The starting design was a nanobody directed against a Pseudomonas head-tail adaptor protein. All structures and binding effects described here were computed, and none was measured.

Target sequence: MASSIGTREPESGELDRRITIRLREDLPVDDADLDAVFTQPRHRWAKIRAVGTAVYTDSVQTDDKITHRMWVRLLGGVTTSHEVVAGGKIYRVKRCAPWGAGKRFTLIEVEELGQQQEEGGLYG

Starting nanobody: DVQLVESGGGLVQPGGSLRLSCAASGRSISNDSVGWFRQAPGKAREFVVAIARVSRAGDAVSLEGRFTISRDNAKNTVYLQINSLRPEDTAVYYCASTSDPSRIGGTEEEDYDYWGQGTLVTVSS

The predicted pose of the binder on its target:
Amino acid sequence: MASSIGTREPESGELDRRITIRLREDLPVDDADLDAVFTQPRHRWAKIRAVGTAVYTDSVQTDDKITHRMWVRLLGGVTTSHEVVAGGKIYRVKRCAPWGAGKRFTLIEVEELGQQQEEGGLYG
Amino acid sequence: DVQLVESGGGLVQPGGSLRLSCAASGRSISNDSVGWFRQAPGKAREFVVAIARVSRAGDAVSLEGRFTISRDNAKNTVYLQINSLRPEDTAVYYCASTSDPSRIGGTEEEDYDYWGQGTLVTVSS
């Protein structure tokens, strides 16, 4: 395949990772802390791939830090207020759009949340 | 290492409100992820809402809906306010907690280590 792996639709067998997409809403507590409130879990099978260096560089320049791409069967209502939990890791949704010529899939581009990231890890 | 006790359940009429409490003892839950689940008669236990303390990274967003959750760390207690009650809200309500950072905001029962015994909410027609 001469083009990057990210241009083709996933095969059914590639959707082999279980993910949970959840809504997160934040309530202010004080200047340094928030209480996050989590609702509306949705569970899907996904293909998950880490982002290559070129895509990561573009994300940094636009302040959209993308660390992973996740493909699910077409799914509406996923926004930047959502998080994804997969394999014991938590990801913030950065972009979401239909994928493929027939738009039978949704691509969710996410940032893995963690300790000591520059703009701050939200979890501890 | 923590014990959770729910209270505040009872019999209410449709359209009413209740405030459920989840009081913790044995250690502070101020940094725990705390969730509310409910189990209606003859049904599986289902997730309602969870709250967790996080570091501020952006603008806060107001919570909407009939369920409002809050934390009072001085009392080591989490509250669930249920407004506009409906008969389908009849259930035993459980609070649960975990201090595991990898399970923050968990929406599944297996994400939580400690569970209360539950408080019954009955909404009569």

Numbering runs sequentially along each chain rather than following an antibody scheme, and swaps always refer to the binder.

The binder's CDR2 lay along a target strand, with A50, A52, V54 and R56 forming backbone hydrogen bonds to target F38, A36, L34 and A32. Binder R53 and framework R71 both made salt bridges with target D35, while CDR3 reached target R22, F38, P41, H43 and Y123. This design served as the first running best.

## Candidate 1

R53→D + R56→K + I104→Y + G106→L was predicted to bind far more weakly than the start, and gave no reliable pose. Aspartate replaced a salt-bridging arginine with a charge that could repel target D35, although the simultaneous swaps left the cause open.

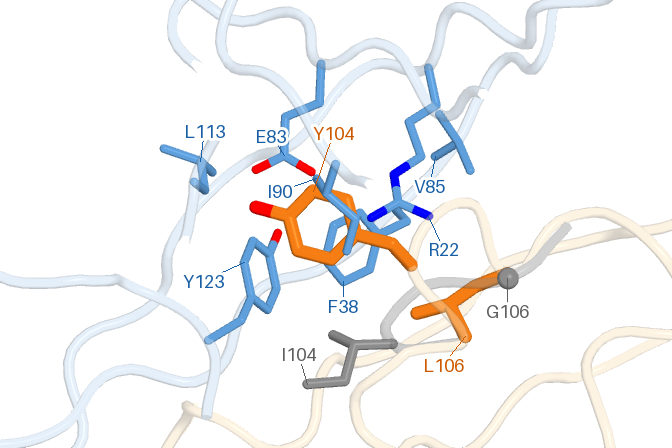
I104→Y and G106→L overlaid on the earlier pose near target R22, F38 and Y123, with old side chains gray, new ones orange and target residues blue. In every panel, a dashed line is a polar contact in that particular model; the description keeps to bonds found in a majority of the models.

## Candidate 2

E108→P was predicted to destabilize the complex severely. The glutamate had hydrogen-bonded to target H43, and without it the binder could not be placed with confidence. Proline cannot make that side-chain bond and also restricts the backbone, which may have distorted CDR3.

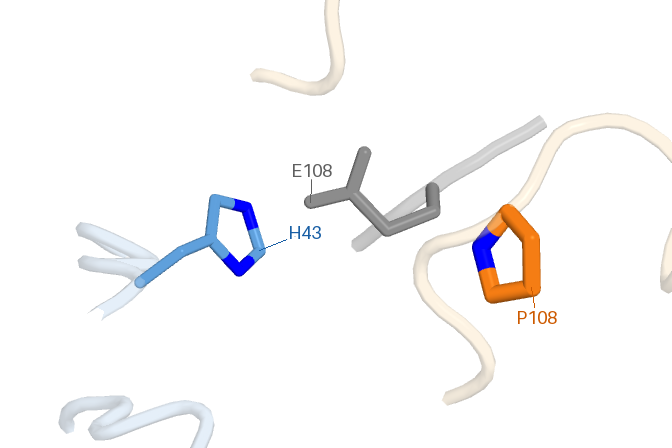
E108→P near target H43.

## Candidate 3

With R53→Y + S55→N + R56→L + A57→L, predicted binding was much weaker and the pose uncertain. The arginines had engaged target D35 and the backbone of target D30. Removing both positive charges plausibly suited this acidic stretch poorly.

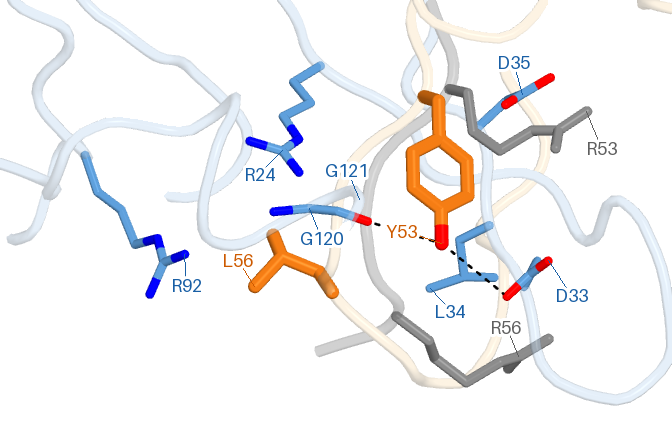
R56→L and R53→Y near target D33, L34 and D35.

## Candidate 4

A52→N + V54→S + A57→F + G106→D was also predicted to be strongly destabilizing, with no dependable pose. V54 had packed against target R24, L34, A36 and Y123. Small, polar serine would cover that patch less well, though its share of the loss was unknown.

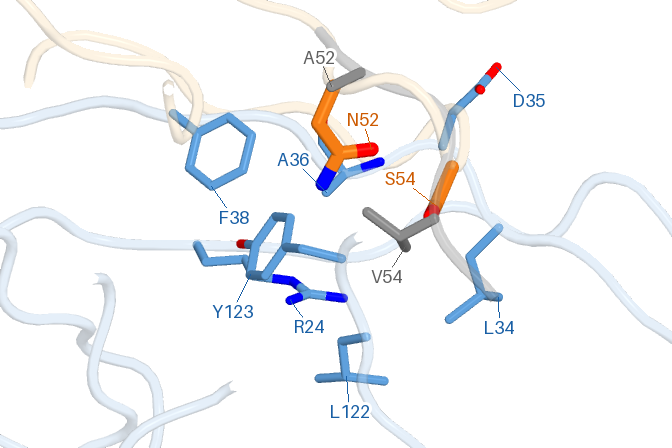
V54→S and A52→N overlaid on the earlier pose near target L34, A36 and Y123.

## Candidate 5

S55→P was predicted to bind more tightly and became the running best. Serine had only grazed target A32, D33, L34, G121 and L122, and proline brushed just the first three. Since these contacts did not explain the gain, proline may instead have held CDR2 in a shape suited to pairing with the target strand.

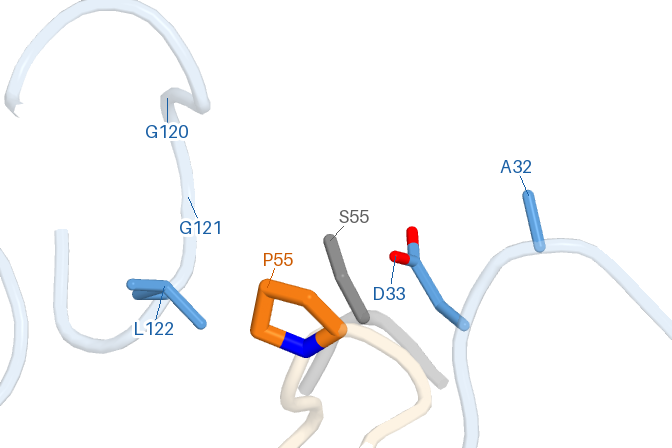
S55→P near target A32, D33, G121 and L122.

## Candidate 6

Against the new running best, A52→Y + R53→Y + G105→M + T107→L was predicted to destabilize the complex greatly. No convincing pose emerged. R53 had been forming salt bridges with target D33 and D35, which tyrosine could not replace. Added bulk might also have crowded the backbone bonds from A52 to target A36 and from G105 to target R22.

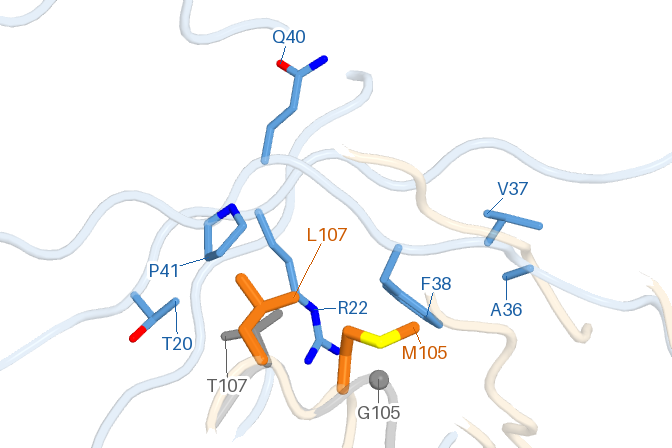
T107→L and G105→M overlaid on the earlier pose near target R22, F38 and P41.

## Candidate 7

P101→R + R103→K + I104→V + G106→L was predicted to stabilize the complex, and all four swaps were carried forward with P55. Where proline had made no lasting contact, R101 packed against target L122 and formed a backbone hydrogen bond with it. Unlike proline, arginine has a backbone NH available for such pairing. K103, in a position previously without steady contact, only brushed the same leucine.

V104 kept the backbone bond to target R22 but exchanged packing on target Y123 for G88, I90, G121 and L122. L106 packed against target F38 and L122, whereas glycine had merely grazed target R22. Elsewhere, binder R56 regained its bond to target D30, and binder A50 stopped packing on target F38.

Fuller coverage of the hydrophobic surface around target L122 was a plausible source of the gain, but no single swap could be credited. G106→L had also appeared in candidate 1, so it did not ensure improvement.

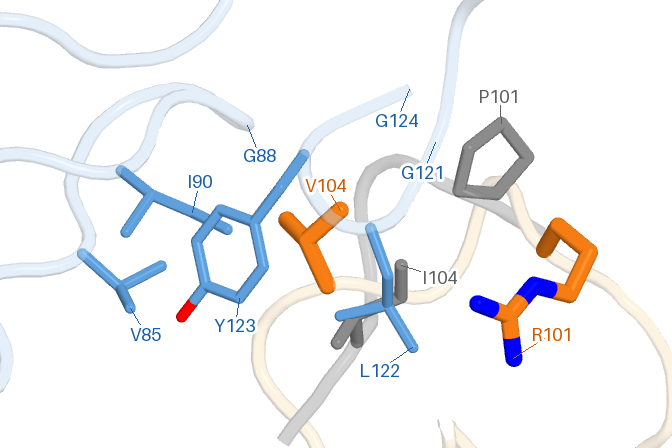
I104→V and P101→R near target G88, I90, G121 and L122.

## Candidate 8

For R53→Y + R101→K + G105→E + L106→G, the prediction was far weaker binding than the running best, without a trustworthy pose. Tyrosine gave up the salt bridge to target D35, and glycine removed the side chain covering target F38 and L122. Either loss could have contributed.

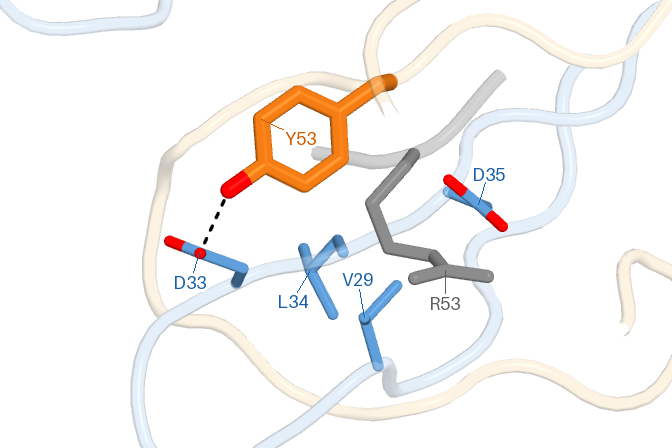
R53→Y near target V29, D33 and D35.

## Candidate 9

A50→V was predicted to bind more weakly. Valine preserved the backbone bond to target F38 and added packing against it, but binder R101 lost its packing on target L122. The extra bulk may have shifted the fit enough to cost more than it gained.

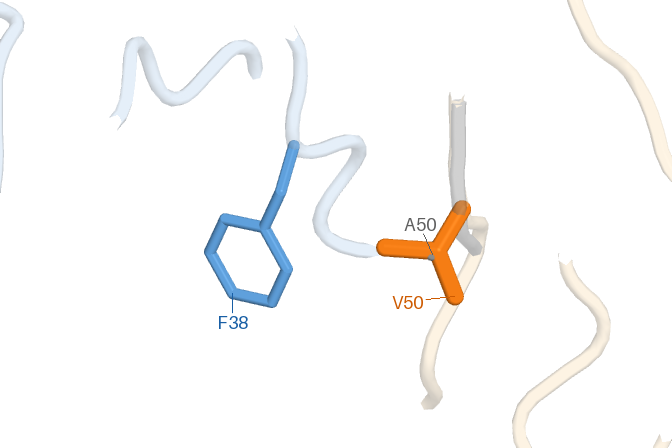
A50→V beside target F38.

## Candidate 10

A50→K + V54→L + R56→M + V104→I brought a large predicted destabilization and an unresolved pose. Lysine put a long, charged chain beside target F38, while methionine lacked the polar group that had let R56 reach target D30. The larger residues at 54 and 104 might also have disturbed close packing.

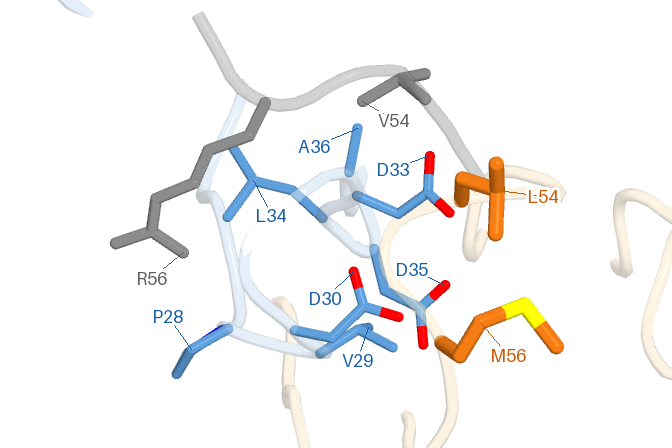
V54→L and R56→M overlaid on the earlier pose near target D30, L34 and A36.

## Candidate 11

On its own, R56→L was predicted to bind much more weakly. Leucine retained the backbone bond to target A32 and packing on target A32 and L34. However, it lost the hydrogen bond to the target D30 backbone and packing on target D31 and D33, and binder R53 left target V29. This suggested that arginine's reach and polar, positive tip helped secure the acidic loop.

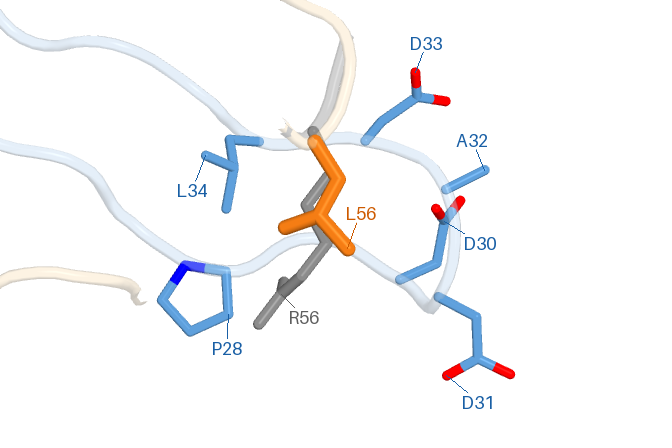
R56→L near target D30, D31, A32, D33 and L34.

## Candidate 12

R53→K + V54→I + G58→F + V104→L was predicted to destabilize the complex sharply, leaving the binder's placement in doubt. Lysine kept the charge facing target D35, but not arginine's geometry. The other swaps all added bulk, most of all at G58, which had only skimmed target L34. These effects could not be separated.

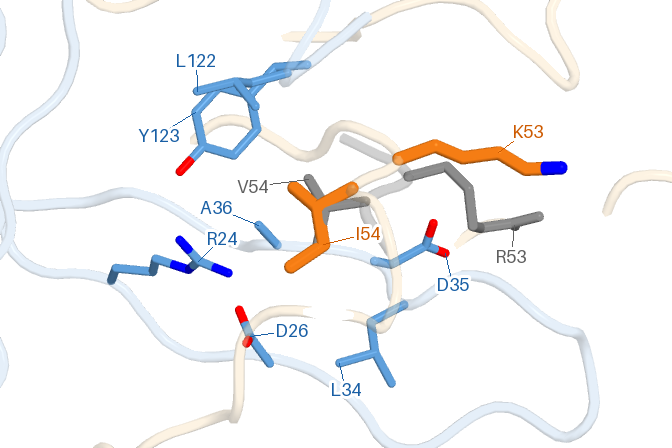
V54→I and R53→K near target L34, D35, A36 and Y123.

## Candidate 13

Far weaker binding was predicted for I51→F + V54→P + P55→V + R101→Q, which had no credible pose. V54 had shared backbone hydrogen bonding with target L34, and proline's missing NH could have broken that pairing. Phenylalanine might also have fitted poorly where I51 had rested on target D35 and V37.

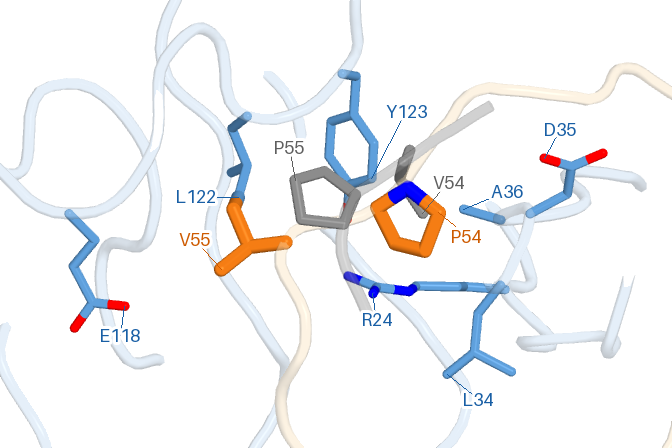
V54→P and P55→V near target L34, A36 and Y123.

## Candidate 14

A52→N + V54→L + P55→N + E108→K was predicted to be heavily destabilizing, and no pose could be trusted. Three swaps altered consecutive or nearby CDR2 positions along target L34 and A36, possibly upsetting the strand pairing. E108 by now only grazed target H43, so its contacts said little about the charge reversal.

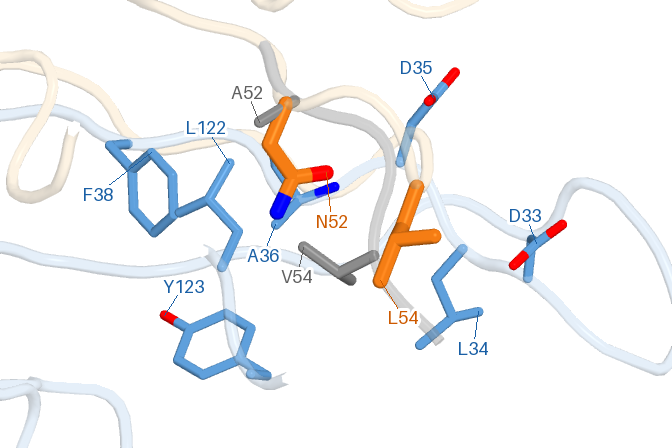
V54→L and A52→N overlaid on the earlier pose near target L34, A36 and F38.

## Candidate 15

P55→G alone was predicted to bind far more weakly, with no well-defined pose. Proline had made only light contact with target A32, D33, L34 and L122. So large a loss from introducing flexible glycine supported the inference from candidate 5 that this position acted through loop shape.

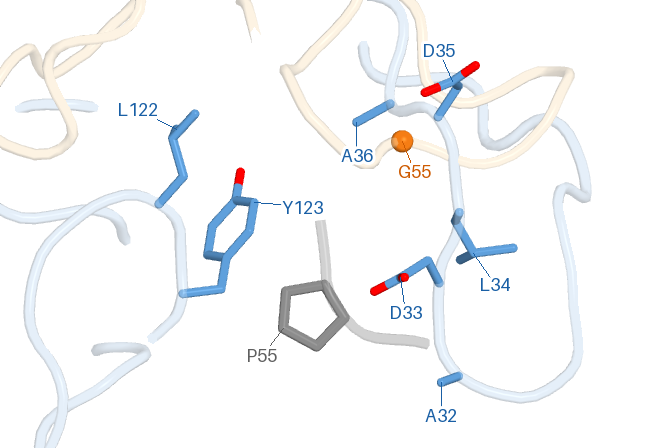
P55→G overlaid on the earlier pose near target A32, D33 and L34.

## Candidate 16

R53→F + A57→S + R101→K + L106→R was predicted to destabilize the complex markedly, and its pose was unreliable. Phenylalanine could not keep the salt bridge to target D35, and arginine introduced charge where L106 had covered target F38 and L122. Neither explanation was tested alone.

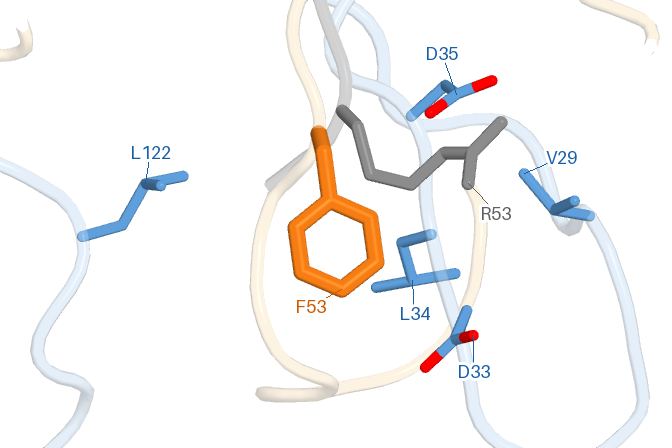
R53→F near target V29, D33 and D35.

## The resulting design

Candidate 7 was the best overall, carrying S55→P + P101→R + R103→K + I104→V + G106→L. It was predicted to bind far more tightly than the start, with moderate confidence in the modelled interface.

Final nanobody: DVQLVESGGGLVQPGGSLRLSCAASGRSISNDSVGWFRQAPGKAREFVVAIARVPRAGDAVSLEGRFTISRDNAKNTVYLQINSLRPEDTAVYYCASTSDRSKVGLTEEEDYDYWGQGTLVTVSS

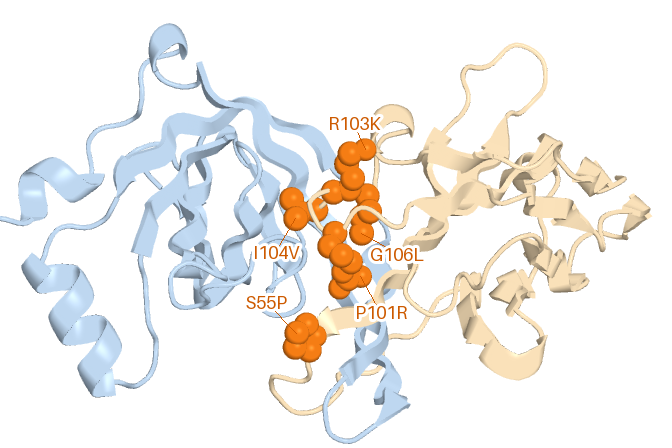
The final complex, with the target pale blue, the binder pale orange and side chains that differ from the start shown as orange spheres.

## What this target wants

The predictions favored a CDR2 whose backbone paired with the target from A32 to F38, with compact side chains at binder A50, A52 and V54 and a rigid proline at 55. The target's acidic stretch suited arginines: binder R56 for the D30 backbone, and binder R53 and R71 for D35. Single swaps supported the choices at 50, 55 and 56. Every replacement of R53 or V54 fared badly, but always alongside other changes.

In CDR3, the favored combination placed R101 against target L122 and hydrophobic V104 and L106 across target F38, I90 and L122, while V104 and G105 bonded to target R22 through their backbones. Framework F47 added packing on target F38 and P41, and framework V61 paired with the backbone of target D26.

The predictions argued against extra bulk at 50, glycine at 55, leucine at 56 and proline at 108. Less directly, they discouraged removing positive charge opposite the target's aspartates or crowding the paired strands.